The starting design was a 126-residue nanobody (VHH), modelled against a mostly helical face of an Rrf2 family transcriptional regulator from an unclassified Candidatus Omnitrophota organism. All structures and outcomes here were computed rather than measured, and real binding may differ.

Target sequence: MKLSRKGEYALKALLALTVVYDERTLSLREISRQDKIPYKFLEQIMMLLKKTGFVQSAKGKYGGYALSRPPKKITLGEIIRAVEGPLSPIGTVEEIKKRIQSEEQHSGLYCTLLDVRNAIAEILDKKTLADVSKKSQDFSCFKSSHQMYYI

Starting binder, numbered sequentially along the chain: QVQLVESGGGLVQAGGSLRLSCAASGNIYSIYIMGWYRQTPGSQRELVATIWGDAGTNAGNTNYVDSVKGRFTISGDNAKNTVYLQMSSLKPEDTAVYYCNLDNFPPDSPESDEYWGQGTQVTVSS

Modelled complex:
Amino acid sequence: MKLSRKGEYALKALLALTVVYDERTLSLREISRQDKIPYKFLEQIMMLLKKTGFVQSAKGKYGGYALSRPPKKITLGEIIRAVEGPLSPIGTVEEIKKRIQSEEQHSGLYCTLLDVRNAIAEILDKKTLADVSKKSQDFSCFKSSHQMYYI
Amino acid sequence: QVQLVESGGGLVQAGGSLRLSCAASGNIYSIYIMGWYRQTPGSQRELVATIWGDAGTNAGNTNYVDSVKGRFTISGDNAKNTVYLQMSSLKPEDTAVYYCNLDNFPPDSPESDEYWGQGTQVTVSS
């Protein structure tokens, strides 16, 4: 699975809001400039994120956006499902299971693809915006013990 | 193009229940959001509930306005491209025209295609 440009920008926007959670809001222009996201893409992304309940518009004359829920309760998996769709290479878990049952000669392939999907979901559903935020962690990805697992 | 066909509105006493349905047909992209909005005279439409991804997979793919949490449930049927709004413990302040909505999100464009149903009246008498 390849993360789209829209998906990457959505994650960047949500991480910007994570940094300021409970302190202040950010306007579209602030996020666009800070994270180098094209303004028109950001408008669409924030509309999608608002409709899916990840962000809310701030009331009043100063405007801006904030996370609707604490970043420690928002997983990468639920964000990616909202902006990219299913976490699997070939559709939903149910579609893969149906192919396993209906295409016996290809069941080994579809079982393997299901294992790939489950491995992706295992990682993404356990990582929150708070976990990803650099201020909530002491290390970057390349300075942590996790570098031993990327081979 | 996408067409939305709504049903299920009507008159109900306070504390009662209604189930709205909305069937979508046409060219729907892989990334879309369906939902229900409501409008009272003199106000803008407000989001009631939305659902995305594989309808009926889990609670992590729905969103509700606070005033209906615990009383309304949005669900879907991927085989029929249909979403439902089960409304329970209805109150007079739930009286409104309810609109089905679908937003298509092309992955390579900052544009989105927005579609609305014709609306169905829900009236909750006290």

In CDR1, I31 rested on target V83 and E84, and I33 on target L48 and T52. In CDR2, W52 lay against target T52 and A82, and D54 against target T92. From CDR3, F105 met target M47 and L48, P110 met target K40 and F41, and the P106 backbone hydrogen-bonded to target K6. Target K51 touched binder L47, formed salt bridges with binder D103 and E114, and hydrogen-bonded through its backbone to binder T50 and N63.

Each step mutated the best binder so far, called the template.

## Step 1: I33→Y, T50→D, W52→Y

Together, I33→Y, T50→D and W52→Y left a far weaker predicted binder. The variant could not be placed reliably, so its contacts were unknown. The original residues had gathered around target K51 and T52. Crowding by Y33, loss of the T50 hydrogen bond or the smaller ring at 52 could each have hurt.

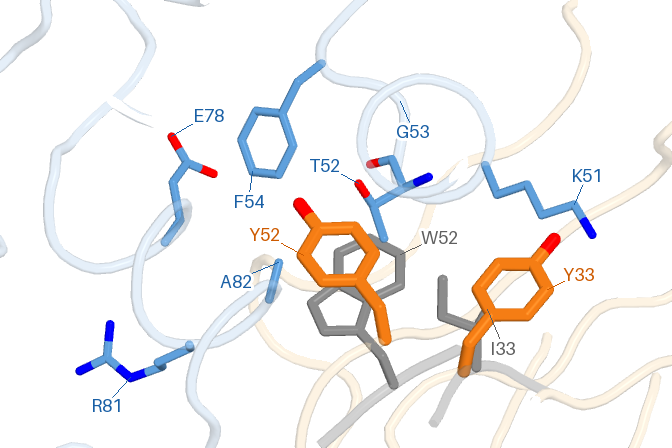
W52→Y and I33→Y laid onto the template's pose near target K51, T52 and A82, with old side chains gray, new ones orange and target residues blue. The close-ups each come from a single predicted structure, whose polar contacts are dashed; the text goes by what most predictions agree on, which may be fewer bonds.

## Step 2: D108→G, S109→A, P110→R

Applying D108→G, S109→A and P110→R yielded a much looser binder in the model, with no dependable pose. D108 and S109 had only grazed the target, whereas P110 had leaned on target K40 and F41. Arginine beside that lysine may have been repelled, or the loop may have become too flexible.

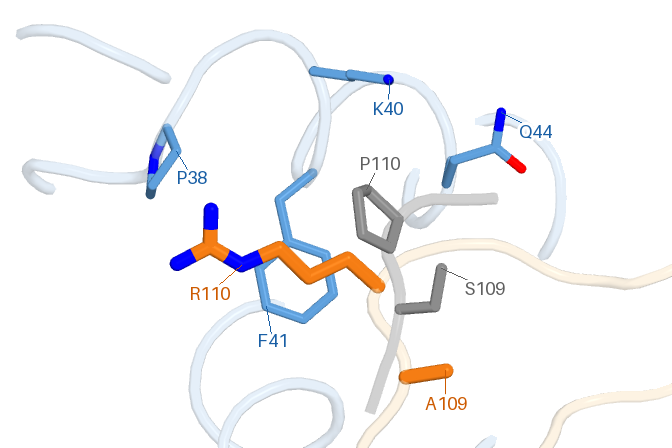
P110→R and S109→A beside target K40, F41 and Q44.

## Step 3: Y29→L

The Y29→L mutant was expected to bind more avidly, and it became the template. Neither residue at this CDR1 position held a lasting contact with the target. Over in CDR3, D108 gained a backbone hydrogen bond and a salt bridge to target R5, so the benefit was presumably indirect.

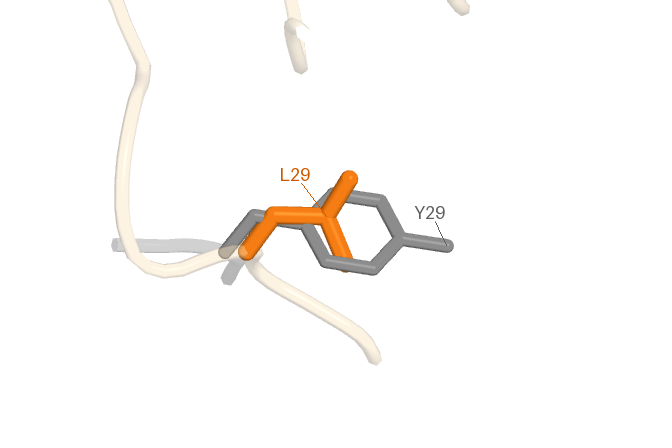
Y29→L, with no target residue near enough to be drawn.

## Step 4: W52→F, F105→R, D108→E

The variant with W52→F, F105→R and D108→E looked like a far worse binder in the prediction. No trustworthy complex emerged. Arginine put a charge where F105 had covered the nonpolar target M47 and L48, a plausible cause, although shrinking W52 or lengthening the acid paired with target R5 could also have contributed.

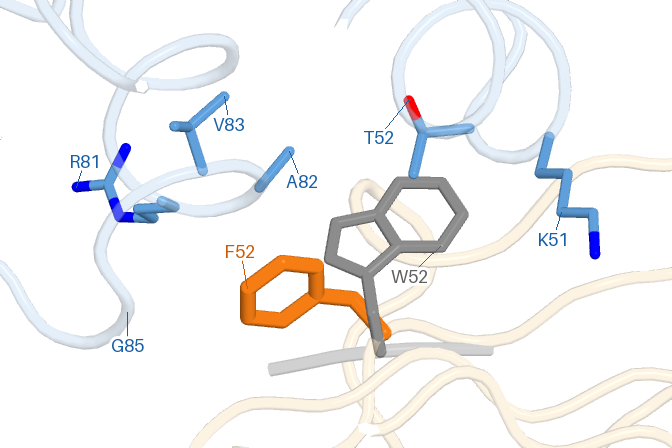
W52→F laid onto the template's pose near target T52, A82 and V83.

## Step 5: P107→K

P107→K was annotated as making little difference to predicted binding and was not kept. The proline backbone had hydrogen-bonded to target S4 and K6. Lysine instead lay against target E84 and bonded to its backbone, while binder D108 let go of target R5. Gains and losses apparently cancelled.

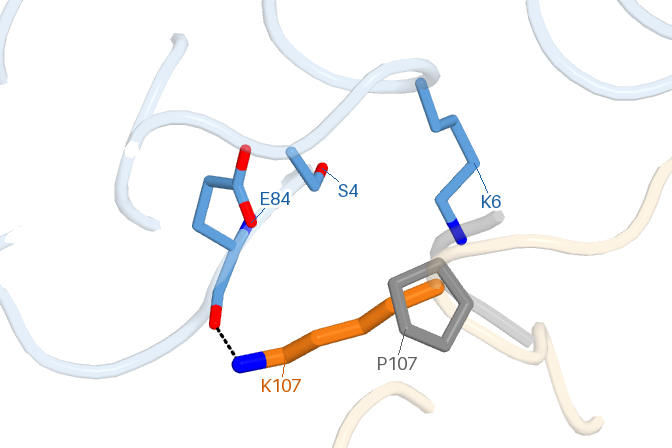
P107→K with target S4, K6 and E84.

## Step 6: S112→N

S112→N was flagged as a possible no-op for computed affinity, and the template stood. Asparagine preserved the hydrogen bond to target Q44 but not serine's packing there. Binder F105 also parted from target M47, and binder D108 from target R5, at no evident net cost.

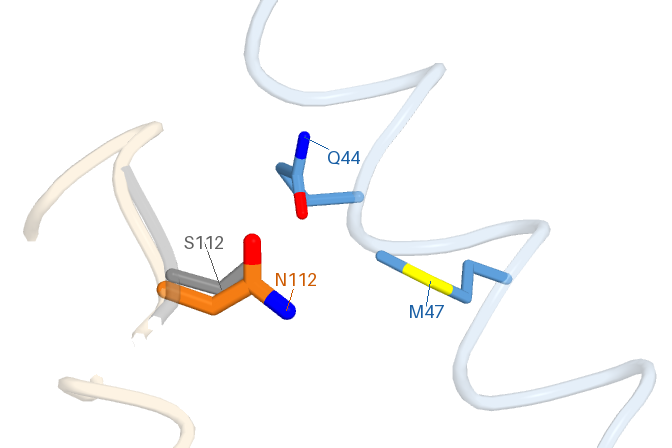
S112→N beside target Q44 and M47.

## Step 7: F105→V

F105→V alone left the binder far weaker in the model, without a credible placement. The phenyl ring had spanned target M47 and L48. Valine is also hydrophobic, but it is short and branches near the backbone, so it probably could not fill that space.

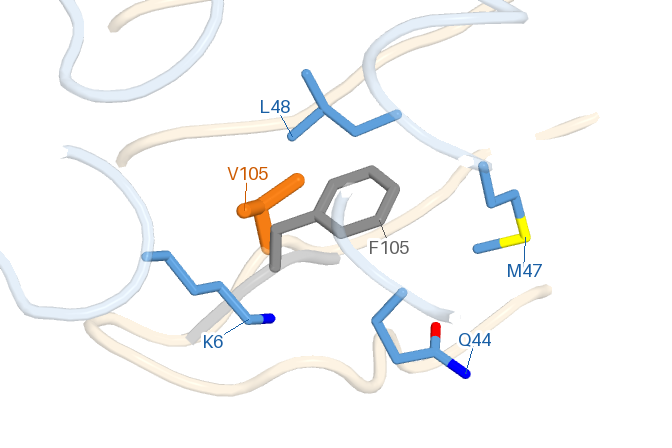
F105→V laid onto the template's pose near target K6, Q44, M47 and L48.

## Step 8: F105→G, P107→I, D108→N

Introducing F105→G, P107→I and D108→N yielded a looser predicted binder. G105 and N108 made no lasting contact, and the pose shifted. Binder Y37 and N101 lost their hydrogen bonds to target K51, and binder I31 left target V83. I107 gave up proline's backbone bonds but settled against target K6, I45, L48 and V83. It may have partly replaced the missing ring, which would explain a milder loss than with F105→V.

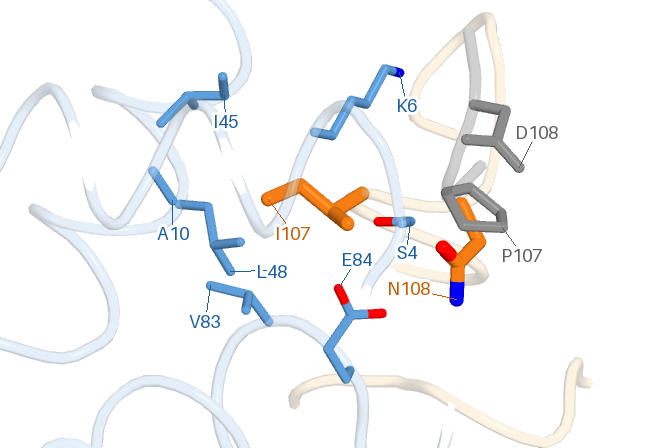
P107→I and D108→N with target K6, I45, L48 and V83.

## Step 9: N101→S, D108→M, S112→D

The mutant carrying N101→S, D108→M and S112→D was expected to bind less avidly than the template. S101 lacked the hydrogen bond to target K51, which binder Y37 also lost. M108 merely rested on target S4 and R5, and D112 touched target Q44 without bonding to it. Packing seemed a poor exchange for these polar links.

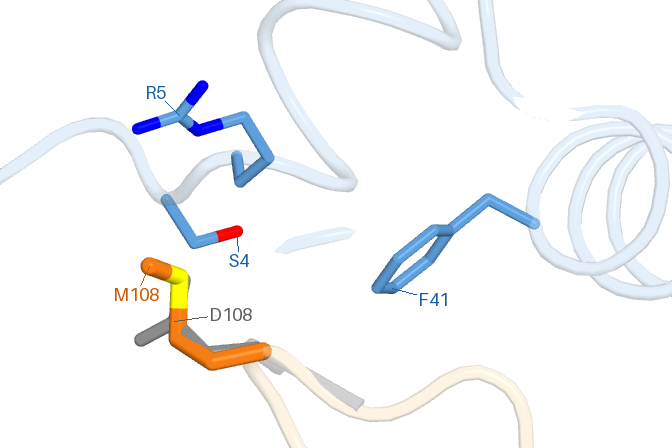
D108→M near target S4, R5 and F41.

## Step 10: D103→L, P107→K, S112→N

The variant combining D103→L, P107→K and S112→N looked like a better binder in the model and became the template. L103 surrendered the salt bridge to target K51 but lay across target M47, L48 and K51, a surface whose nonpolar side chains and lysine stem suit leucine. K107 formed a salt bridge with target E84, and N112 hydrogen-bonded to target K6 and to both side chain and backbone of target Q44. Binder F105 moved off target M47 to sit among target K6, I45, L48 and V83.

Since P107→K and S112→N had each been neutral alone, the gain probably came from leucine or from the mutations acting together.

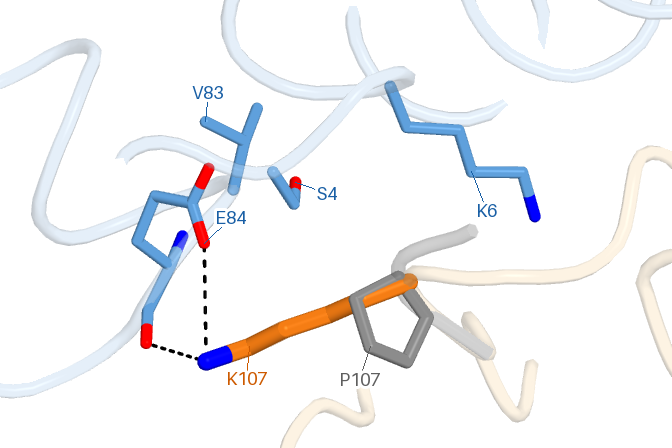
P107→K with target S4, K6, V83 and E84.

## Step 11: F105→M

F105→M was annotated as making predicted binding far worse, and no reliable pose remained. Methionine is large and nonpolar, but flexible. The patch formed by target K6, I45, L48 and V83 appeared to prefer the flat, rigid ring.

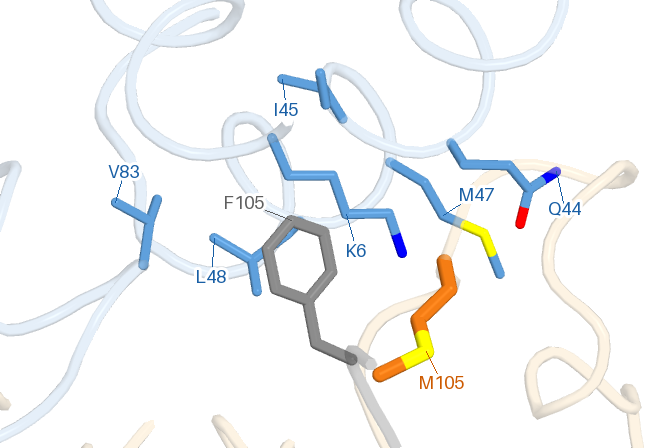
F105→M laid onto the template's pose near target K6, I45, L48 and V83.

## Step 12: A59→Q, P110→E, N112→L

A59→Q, P110→E and N112→L were flagged for a possible loss of computed affinity. Q59 only brushed target R81, and E110 kept target F41 but not K40. L112 packed against target Q44 and M47 and retained a backbone hydrogen bond, but could not make asparagine's side-chain bonds. Binder L103 and E114 both lost target M47, perhaps displaced by the new leucine.

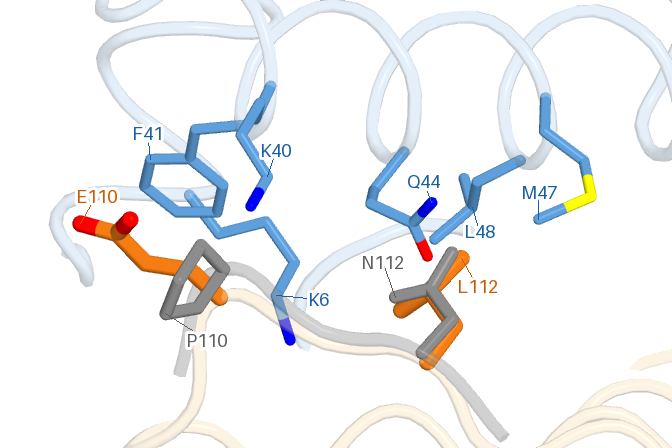
N112→L and P110→E with target K40, F41, Q44 and M47.

## Step 13: A55→G, N112→T, E114→D

A55→G, N112→T and E114→D left a much weaker predicted binder whose position was uncertain. A55 had made no regular contact, but N112 had linked target K6 and Q44, and E114 had reached target M47 and K51. The shorter replacements may have failed to span those gaps, though their effects could not be separated.

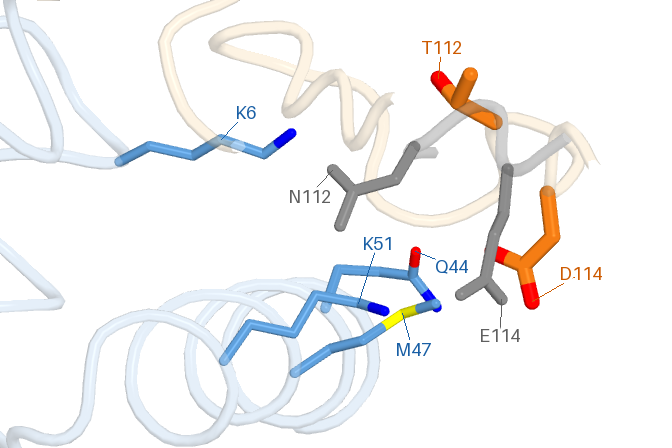
N112→T and E114→D laid onto the template's pose near target K6, Q44, M47 and K51.

## Step 14: I31→V, I33→V, D113→Y

Applying I31→V, I33→V and D113→Y yielded a tighter modelled binder, which became the template. V31 touched target V83 as well as E84, while V33 kept target T52 and exchanged K51 for L48. Y113 had no stable target contact, but the nearby binder E111 backbone gained a hydrogen bond to target K6. Smaller CDR1 side chains may have seated better, or tyrosine may have reshaped CDR3.

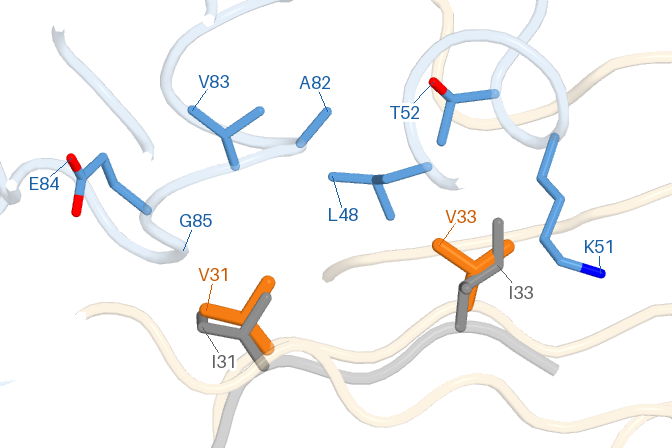
I31→V and I33→V with target L48, T52, V83 and E84.

## Step 15: K107→P

The K107→P revertant was expected to bind about as well as the template, so lysine stayed. Proline traded the contacts with target S4 and E84 for a hydrogen bond between its backbone and that of target K6. As in step 5, the two arrangements seemed interchangeable.

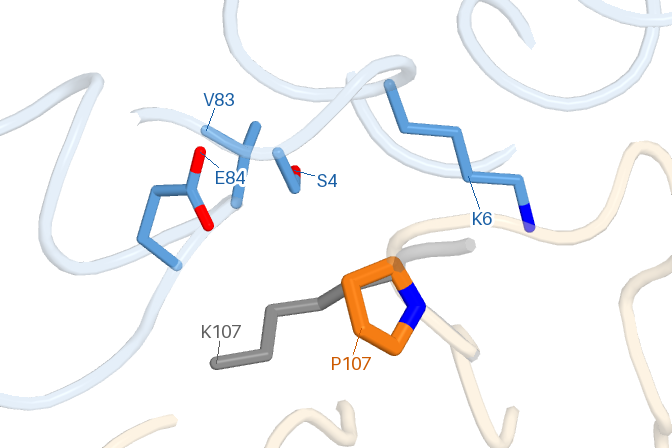
K107→P with target S4, K6 and E84.

## Step 16: F105→S

The F105→S variant looked like a far worse binder in the prediction and found no convincing pose. Small, polar serine presumably left target I45, L48 and V83 without the hydrophobic cover the ring had provided.

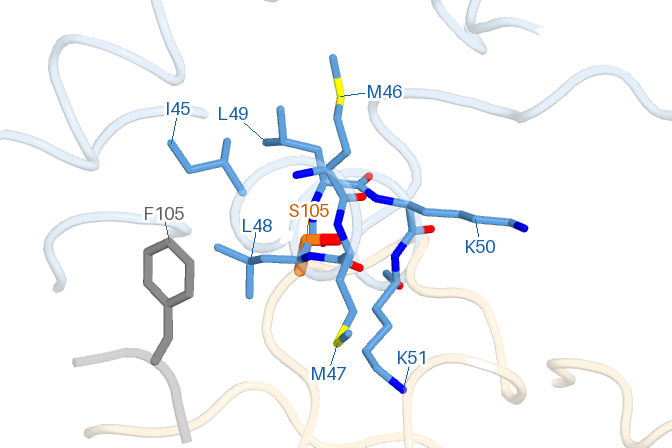
F105→S laid onto the template's pose near target I45, M47 and L48.

## Step 17: D54→T, F105→M, S109→L

D54→T, F105→M and S109→L were annotated as making modelled binding far worse, again with no dependable structure. D54 had only skimmed target T92, and S109 had bonded to target K6 through its own backbone. Given step 11, losing the ring was the likeliest cause, and the other mutations did not rescue it.

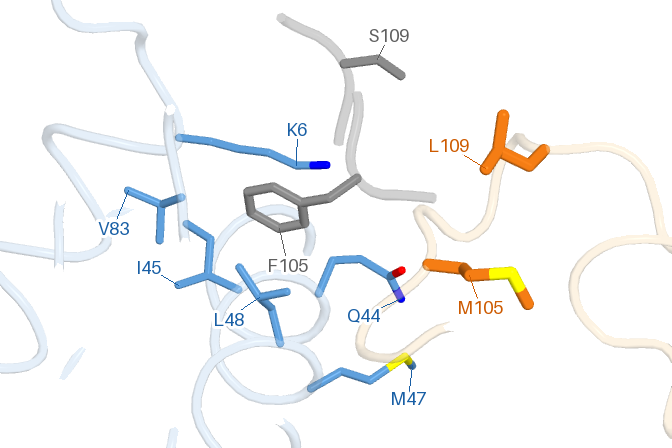
F105→M and S109→L laid onto the template's pose near target K6, I45, L48 and V83.

## Step 18: V31→R, L103→D, N112→T

V31→R, L103→D and N112→T were flagged for a possible large loss of predicted affinity. R31 formed a salt bridge with target E84, and D103 restored the one with target K51. However, D103 no longer covered target M47 and L48, T112 bonded to target Q44 but not K6, and binder F105 lost target K6, I45 and V83. The charge pairs apparently could not repay the lost packing and hydrogen bonds.

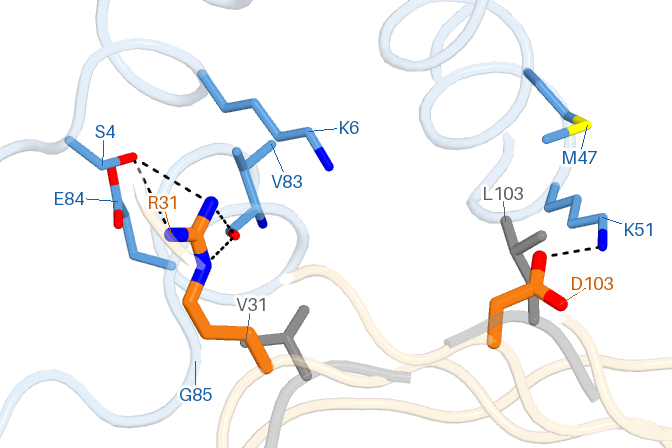
V31→R and L103→D with target M47, K51, V83 and E84.

## The final design

The best design was the template from step 14, predicted to bind far better than the start and in a confidently modelled pose. It carried Y29→L, I31→V, I33→V, D103→L, P107→K, S112→N and D113→Y.

Final binder: QVQLVESGGGLVQAGGSLRLSCAASGNILSVYVMGWYRQTPGSQRELVATIWGDAGTNAGNTNYVDSVKGRFTISGDNAKNTVYLQMSSLKPEDTAVYYCNLLNFPKDSPENYEYWGQGTQVTVSS

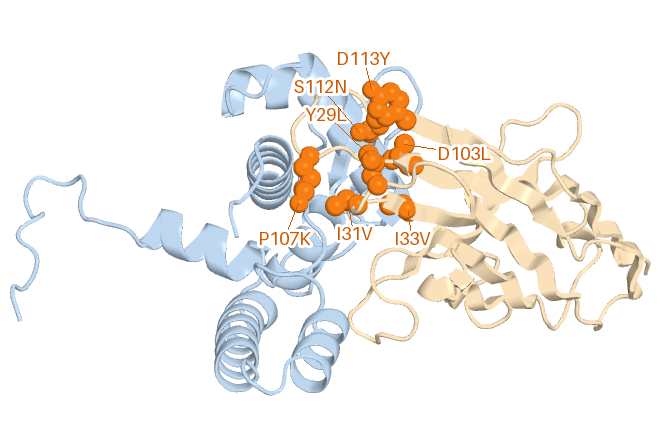
The whole final complex, with the target pale blue, the binder pale orange and side chains that differ from the start as orange spheres.

## What the predictions favored

The predictions favored a hydrophobic centre, with phenylalanine at binder 105 against target K6, I45, L48 and V83, and leucine at 103 across target M47, L48 and K51. Beside it, the best design had compact valines at 31 and 33, W52 on target T52 and A82, and P110 on target K40 and F41, although only 105 among these positions was tested alone.

Polar partners surrounded that centre. Target K51 was held by hydrogen bonds from binder Y37, T50, N63 and N101 and a salt bridge from E114. Target K6 was met by the CDR3 backbone and by an asparagine at 112 that also engaged target Q44. Binder position 107 accepted lysine or proline equally.

The clearest thing to avoid was replacing F105, even with nonpolar valine or methionine. The predictions also disfavored combinations that altered W52, put a charge at 110, removed hydrogen bonds at 101 or 112, shortened E114, or gave up central packing for extra salt bridges.